Designing a minibinder against a PPC domain-containing protein from Hyphomicrobiales

The starting design was a 64-residue minibinder with two helices joined by a loop, and its target was a PPC domain-containing protein from Hyphomicrobiales. All structures and outcomes here were computed, so treat them as plausible predictions that no experiment has checked.

Target sequence, possibly one domain of the protein: MVDVIARAQMGEVIWAQLDRDADLYTEILEICRRENIRSGVVLNIVGGLRKARLSLPVVSTSIDAPPGILELEGMMEAQGIGTIGYSADTYDSEHTSGIIYHAGEPNLHIHLTITHEGKSYMGHLIEGCIVRSLHPRSHFTIVLAKTPGALLNFRVSEEKTEKYPNGLPIHDLVQE

Starting binder: DLEYMREKFWYELRIRAAGHKYDAYNSPEYSEEEKKYNKEKTLKEIEELKEELKKLIEAYKAAN

Folding the sequences together gives this model.
Amino acid sequence: MVDVIARAQMGEVIWAQLDRDADLYTEILEICRRENIRSGVVLNIVGGLRKARLSLPVVSTSIDAPPGILELEGMMEAQGIGTIGYSADTYDSEHTSGIIYHAGEPNLHIHLTITHEGKSYMGHLIEGCIVRSLHPRSHFTIVLAKTPGALLNFRVSEEKTEKYPNGLPIHDLVQE
Amino acid sequence: DLEYMREKFWYELRIRAAGHKYDAYNSPEYSEEEKKYNKEKTLKEIEELKEELKKLIEAYKAAN
């Protein structure tokens, strides 16, 4: 049984090519602001990085353990997908993954997989992933789509816990 | 108010992103001359962003 369903149509699809040395997270967020994307999907992220920062679980035995930060430098391939939501709250709030969602901004929930020296790593995209290219006009490509009709509304829920006395944060999928 | 929070966030984000770019110039792909040039350029960018953030905060406090 599926708990929540919201329906949307695939809206405008946006292709973006990032410049060398761009910060991947920051550029996606800037695109979302410029194009007024509050509900969307990251259909793909494809390209190379020379620095990566990812937030990921490092303690597998505790649901409440804070995530760690993976930092890698050097030549890396990257791929990713994700969702774009929104929060109209008047204050910043922390997701249970330790990522801060900022009031009035799109919420980027993007999983990025990278390869580094023959190994693969996956985590949440945060700022600090720097585009690598020999040429200033890189081939780093992002494809986004607007999905009006459904919204991942990041909010603090009514469920209070010892760790979250003001309410457990959730991505509340709603039909618009 | 929300618009102030959004503008403040954008300056702070850009400053952090520039900081990560600064650190990335430590990569062995760069010559020492390239590291020096790009790090100096990036530090100037960070200082300019910090000055704009300071102006934003001061203007908001003066109006509220």

The binder lay with its first helix across the target. At one end, its Arg6 paired with target Glu105, while its Phe9, Trp10 and Leu13 covered the target helix carrying Tyr25, Thr26, Leu29, Glu30 and Arg33. Further along, binder Arg16 and His20 met target Glu127, and the binder's loop reached target Asp21, Arg50 and Arg132. Each variant was made from the best design so far, called the baseline.

1. Changing binder methionine 5 to asparagine and lysine 21 to asparagine gave a variant predicted to bind worse. Met5 had only grazed the target, and Lys21 had rested against target Asp21. The variant could not be placed reliably, but asparagine is a poor helix former, so the pair may have weakened the binding helix.

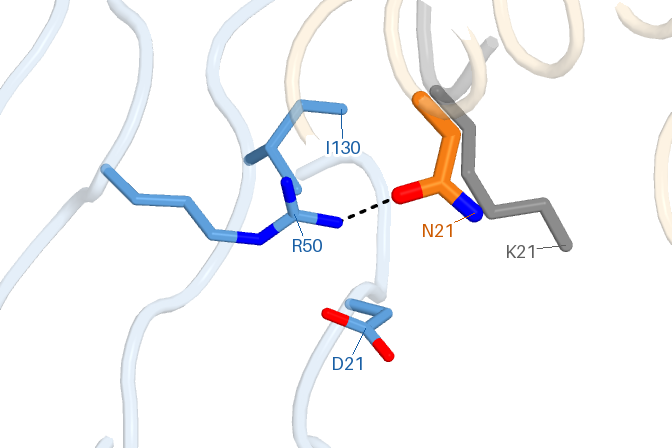
Binder lysine 21 to asparagine near target Asp21, Arg50 and Ile130, with the old side chain gray, the new one orange and target residues blue. Throughout, dashed lines are the polar contacts of just the one model drawn; the description keeps to bonds found in a majority of the models.

2. The replacements arginine 16 to histidine and alanine 17 to arginine also made predicted binding worse. In the baseline, Arg16 formed a salt bridge with target Glu127, and Ala17 sat against target Asp23. No dependable pose emerged, though a shorter, mostly neutral histidine would be unlikely to preserve that bridge.

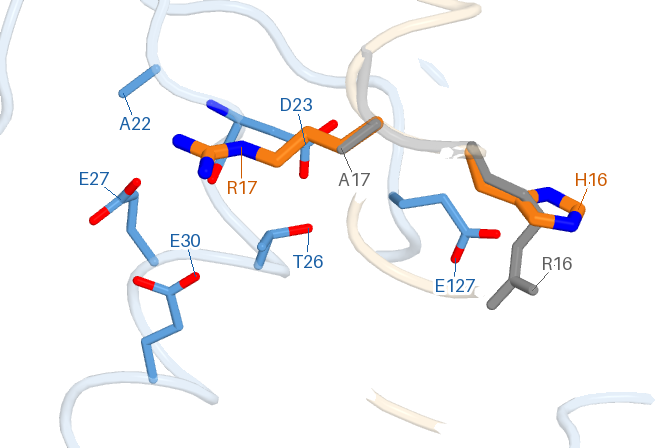
Arginine 16 to histidine and alanine 17 to arginine, overlaid on the earlier pose near target Asp23, Thr26, Glu27 and Glu127.

3. With leucine 2 to alanine and glutamate 29 to lysine, the design was predicted to bind worse. Binder Leu2 had touched target Ala103, and binder Glu29 had paired with target Arg132. The new arrangement was uncertain, but reversing the charge beside an arginine plausibly turned attraction into repulsion.

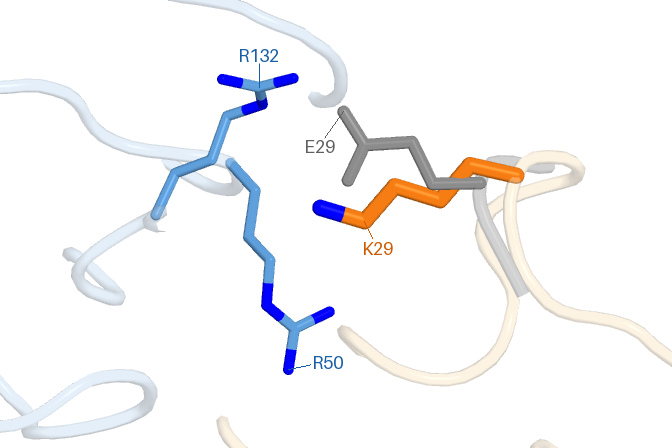
Glutamate 29 to lysine, overlaid on the earlier pose beside target Arg50 and Arg132.

4. Next came arginine 6 to lysine with histidine 20 to serine, and predicted binding was worse. Besides its salt bridge, Arg6 had hydrogen-bonded to the backbone of target Gly104, while His20 had bonded to target Lys51 and Arg53. Shorter side chains might have missed these partners, though there was no trustworthy pose to show it.

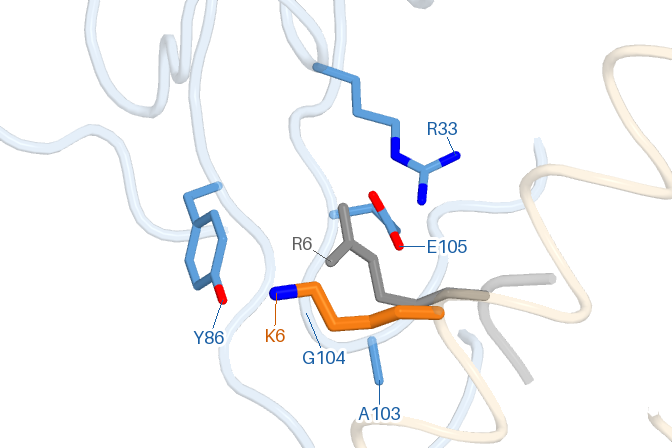
Arginine 6 to lysine among target Arg33, Gly104 and Glu105.

5. A variant carrying phenylalanine 9 to tryptophan and alanine 17 to serine was predicted to bind better. Trp9 stayed against target His102 and Glu105 and added a hydrogen bond to His102, although it lacked the old contact with target Leu29. Ser17 hydrogen-bonded to target Asp23 and Thr26, and binder Glu7 gained a salt bridge to target Arg33. Each replacement supplied a side-chain donor where there had been none, so either could have helped. Both entered the baseline.

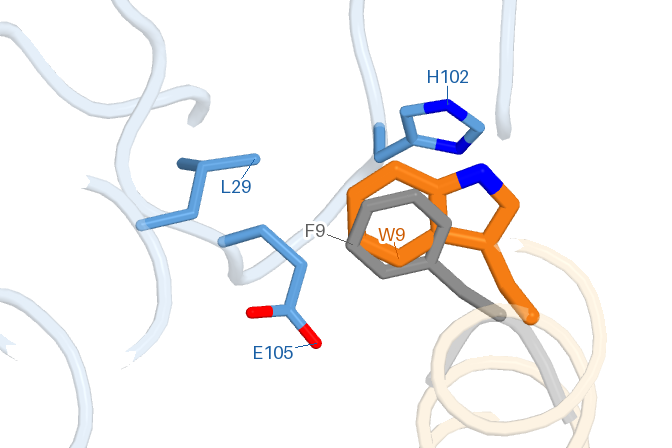
Phenylalanine 9 to tryptophan beside target Leu29, His102 and Glu105.

6. In the binder's second helix, asparagine 38 to tyrosine and glutamate 40 to alanine led to better predicted binding. Neither original residue had held a steady contact. The longer Tyr38 reached target Arg20 with a hydrogen bond, Ala40 stayed out of the interface, and binder Trp9 now touched target Leu29. The added reach may have mattered, as may alanine's preference for helices. Both replacements were carried forward.

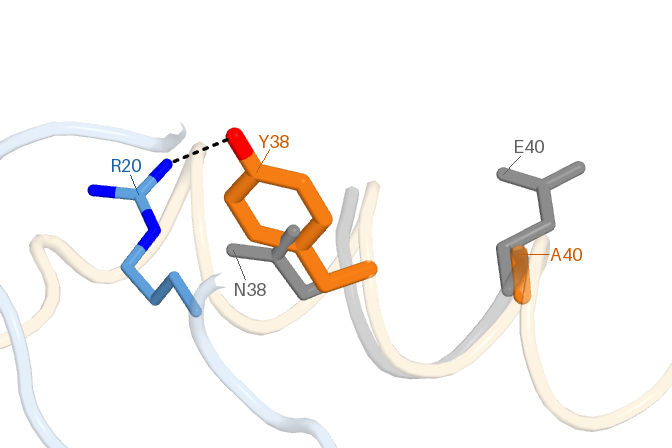
Asparagine 38 to tyrosine and glutamate 40 to alanine, shown with target Arg20.

7. Tryptophan 10 to methionine, together with histidine 20 to leucine, left the design predicted to bind far worse. Trp10 had spread over target Thr26, Leu29, Glu30 and Arg33. His20 had bonded to target Lys51 while nestling among Arg53, Glu127, Gly128 and Ile130. The variant had no reliable placement, perhaps because aliphatic side chains could not stand in for these well-surrounded rings.

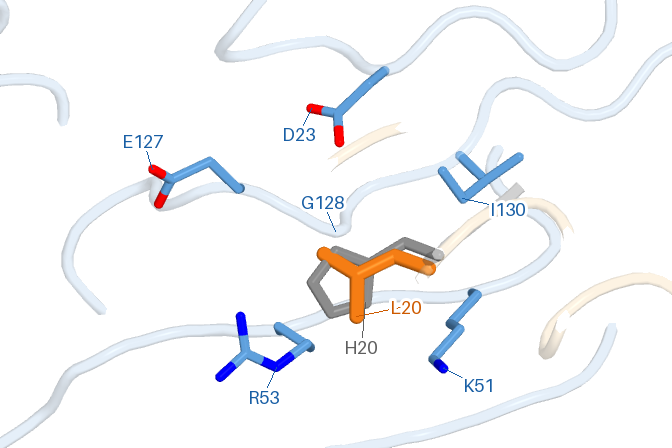
Histidine 20 to leucine among target Lys51, Arg53, Glu127, Gly128 and Ile130.

8. Predicted binding was worse after lysine 21 to asparagine and tyrosine 25 to glutamine. Binder Asn21 still lay against target Asp21, but Gln25 hardly reached that aspartate and lost the tyrosine's hydrogen bond. Binder Ala24 gained contact with target Lys51, while binder Trp9, Leu13 and Ser27 lost interactions with target Leu29, Tyr25 and Arg50, respectively. The cost may therefore have been spread along the interface.

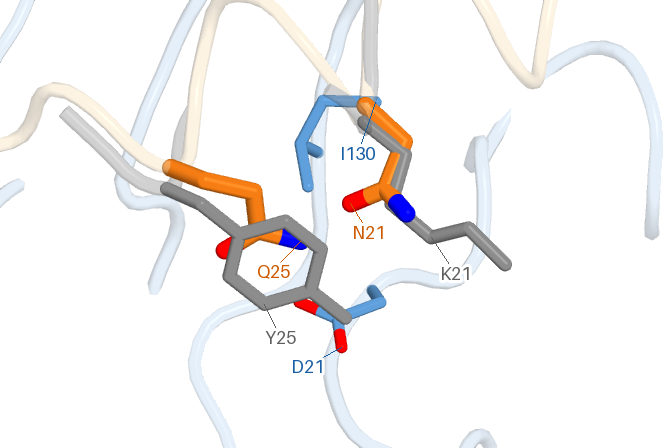
Lysine 21 to asparagine and tyrosine 25 to glutamine near target Asp21 and Ile130.

9. The variant with leucine 2 to tyrosine and glutamate 29 to asparagine was predicted to bind worse. Tyr2 kept the contact with target Ala103 and added a hydrogen bond to the backbone of target Thr90. Neutral Asn29, however, gave up salt bridges to target Arg50 and Arg132, and binder Tyr30 lost its bond to Arg50. The losses in the loop probably outweighed any gain at the helix tip.

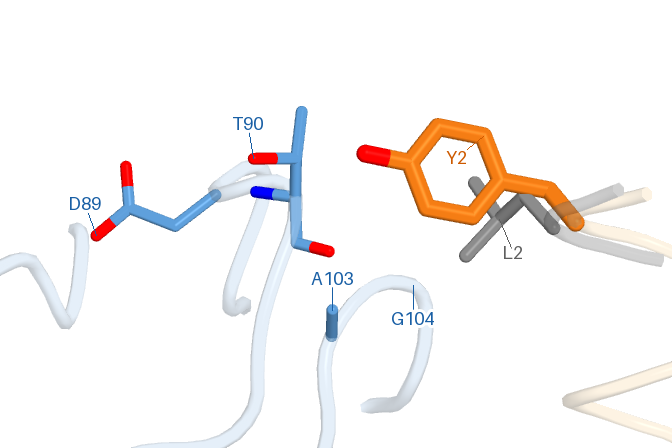
Leucine 2 to tyrosine near target Asp89, Thr90, Ala103 and Gly104.

10. Combining serine 17 to arginine with glutamate 29 to aspartate made predicted binding far worse. Arg17 traded serine's hydrogen bonds for a salt bridge with target Glu27, and Asp29 held no steady contact despite keeping its charge. The whole binder shifted, taking its Trp10 off target Leu29 and its Leu13 off target Tyr25. Arginine may have been too bulky for the original fit, aspartate too short, or both.

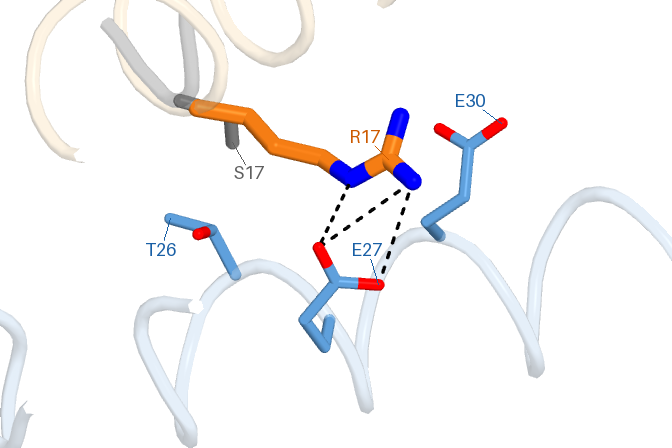
Serine 17 to arginine near target Thr26, Glu27 and Glu30, with the old binder overlaid on the new pose.

11. Tyrosine 25 to histidine and glutamate 58 to aspartate produced a design predicted to bind better. His25 only brushed target Asp21, losing the tyrosine's hydrogen bond, and binder position 58 had no steady contact before or after. Binder Tyr30 switched a hydrogen bond from target Arg50 to Arg20. These contacts did not explain the improvement. Both replacements joined the baseline.

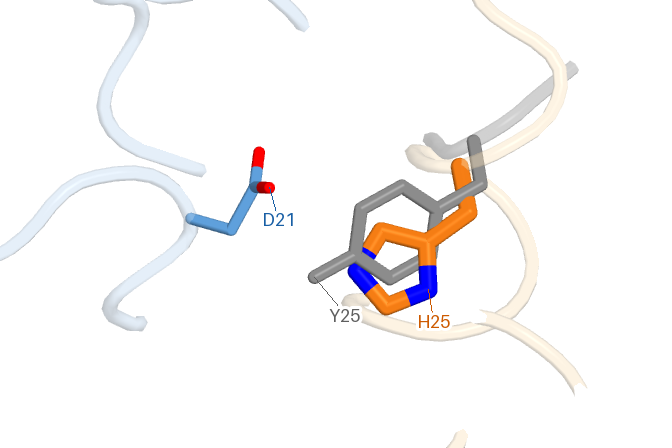
Tyrosine 25 to histidine beside target Asp21.

12. With arginine 6 to asparagine and glutamate 29 to valine, the binder was predicted to bind far worse. Asn6 hydrogen-bonded to target His102 and Glu105, and Val29 leaned on target Met75, but the original salt bridges at both positions were gone. Binder Trp10, His20 and Ala24 also lost some of their earlier packing. Neutral contacts apparently could not replace the charge pairs at the ends of the interface.

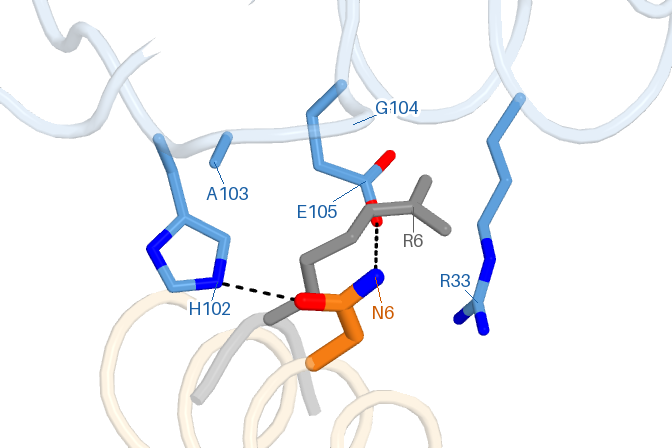
Arginine 6 to asparagine among target Arg33, His102, Gly104 and Glu105.

13. Arginine 6 to phenylalanine plus lysine 21 to valine likewise gave far worse predicted binding. Phe6 lay against target Arg33 and Glu105 without arginine's salt bridge or its bond to target Gly104. Val21 still touched target Asp21, but binder Trp9, Trp10 and Leu13 each lost packing. The missing polar anchor was a likely cause, and valine's low helix propensity may have added to it.

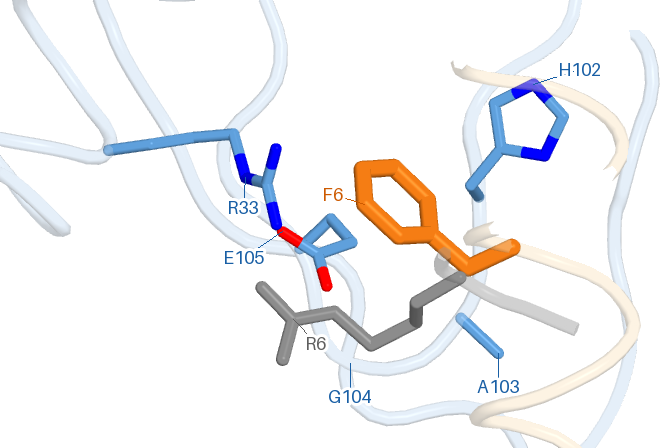
Arginine 6 to phenylalanine near target Arg33, Gly104 and Glu105.

14. After tryptophan 9 to tyrosine and serine 27 to asparagine, predicted binding was worse. Tyr9 remained against target His102 and Glu105 but lost the hydrogen bond to His102 and the contact with target Leu29. Asn27 touched target Arg50 without serine's hydrogen bond, and binder Glu29 lost its bridge to that arginine. Either site could have accounted for the decline.

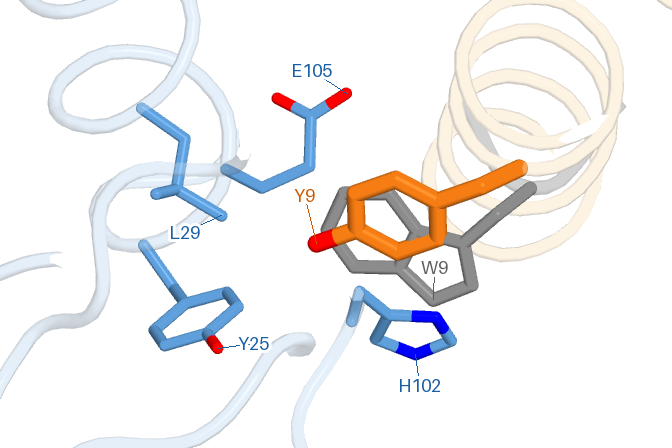
Tryptophan 9 to tyrosine among target Tyr25, Leu29, His102 and Glu105.

15. A variant pairing arginine 6 to lysine with histidine 25 to phenylalanine was predicted to bind worse. Lys6 kept the bond to target Gly104 but formed no salt bridge with target Glu105, suggesting that arginine's reach and shape mattered as well as its charge. Phe25 settled against target Asp21, and binder Tyr30 swapped its bond from target Arg20 back to Arg50, so the lysine could not be blamed alone.

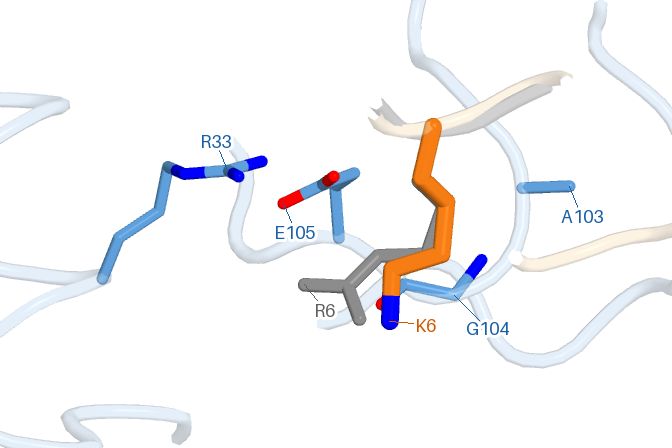
Arginine 6 to lysine beside target Arg33, Ala103, Gly104 and Glu105.

16. The replacements tryptophan 10 to methionine and lysine 21 to tryptophan made predicted binding far worse. They removed the broad ring lying on the target helix and put a bulky one where lysine had met target Asp21. No credible pose was found. Variant 7 had shared Met10 and fared similarly, which pointed to that replacement without isolating it.

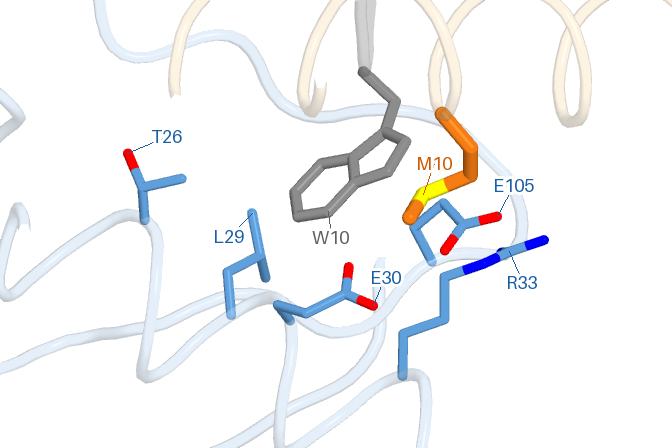
Tryptophan 10 to methionine near target Thr26, Leu29, Glu30 and Arg33.

17. Changing leucine 2 to tyrosine and tyrosine 30 to alanine gave a variant predicted to bind far worse. Binder Tyr30 had hydrogen-bonded to target Arg20 and Asp21 and lain against Arg20 and Arg50, a role beyond alanine's methyl group. The variant could not be positioned with confidence. Since Tyr2 had fitted beside target Ala103 in variant 9, losing Tyr30 seemed the likelier cause.

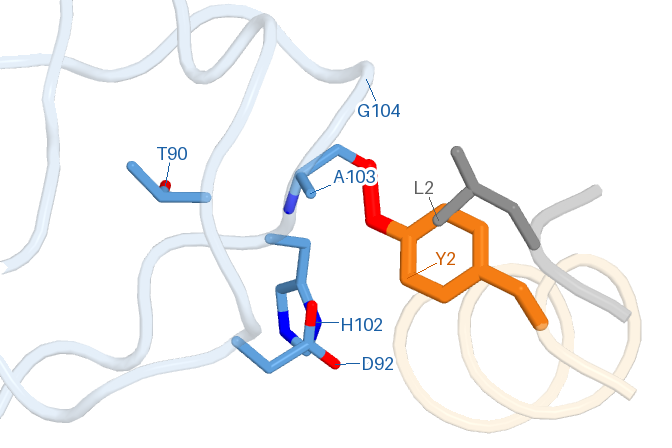
Leucine 2 to tyrosine near target Thr90, Asp92, His102 and Ala103.

18. Predicted binding was worse with tryptophan 10 to phenylalanine and arginine 16 to methionine. Phe10 kept contact with target Leu29, Glu30 and Arg33 but not Thr26, while Met16 only skimmed target Glu127, arginine's former charge partner. A new salt bridge from binder Arg14 to target Glu30 apparently did not compensate. The decline was milder than with Met10, hinting that a smaller ring preserved part of tryptophan's role.

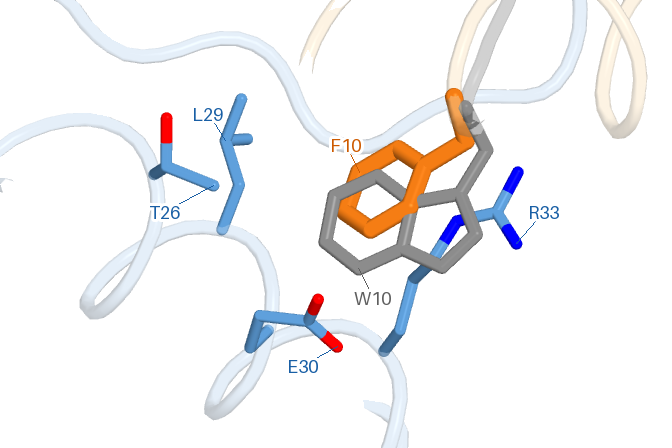
Tryptophan 10 to phenylalanine beside target Thr26, Leu29, Glu30 and Arg33.

19. Tryptophan 9 to asparagine with alanine 24 to leucine was predicted to bind far worse. Asn9 still hydrogen-bonded to target His102 but no longer covered target Leu29 or Glu105. Leu24 added target Lys51 and Glu73 to alanine's contacts, while binder Asp23 lost its salt bridge to Lys51. The hydrogen bond may have been worth little without the large ring, and leucine may have crowded the charge pair.

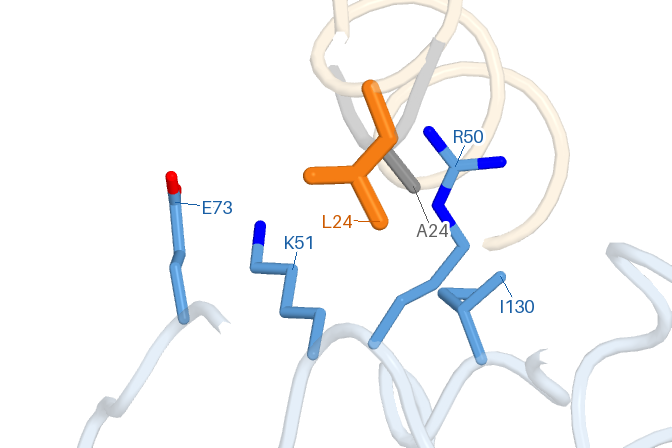
Alanine 24 to leucine among target Arg50, Lys51, Glu73 and Ile130.

The best design overall was variant 11, which had a confidently modelled interface and was predicted to bind far better than the start. It carried phenylalanine 9 to tryptophan, alanine 17 to serine, tyrosine 25 to histidine, asparagine 38 to tyrosine, glutamate 40 to alanine and glutamate 58 to aspartate.

Final binder: DLEYMREKWWYELRIRSAGHKYDAHNSPEYSEEEKKYYKAKTLKEIEELKEELKKLIDAYKAAN

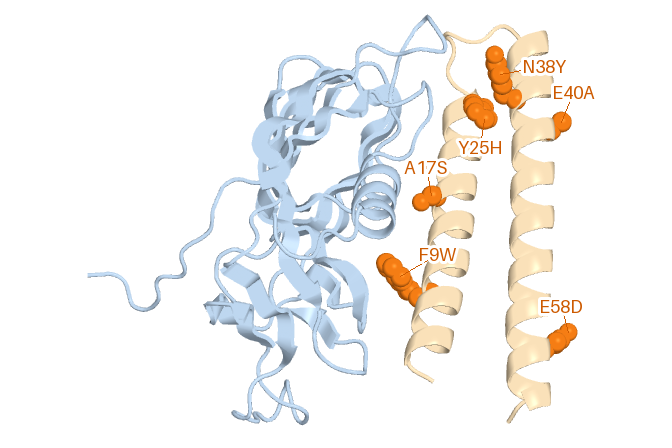
The final complex, with the target pale blue, the binder pale orange and side chains that differ from the start as orange spheres.

Because replacements always came in pairs, what this target wants at any single position remains an inference. Along the binder's first helix, the predictions favored large aromatics over the patch around target Leu29: Trp9, which also bonded to target His102, and Trp10, with Leu13 alongside. They favored a small hydrogen-bonding serine at position 17, facing target Asp23 and Thr26, and a polar histidine ring at 20, between target Lys51 and Glu127.

Around that core, the predictions favored complementary charges with enough reach: binder Arg6 and Arg16 for target Glu105 and Glu127, binder Asp23 for target Lys51, and binder Glu29 for target Arg50 and Arg132. Tyrosines at binder positions 30 and 38 suited the target loop around Arg20. The changes to avoid, by the same predictions, were shrinking the rings at binder positions 9, 10, 20 and 30, adding bulk at 17 or 24, and shortening or neutralizing the charged side chains at 6, 16 and 29.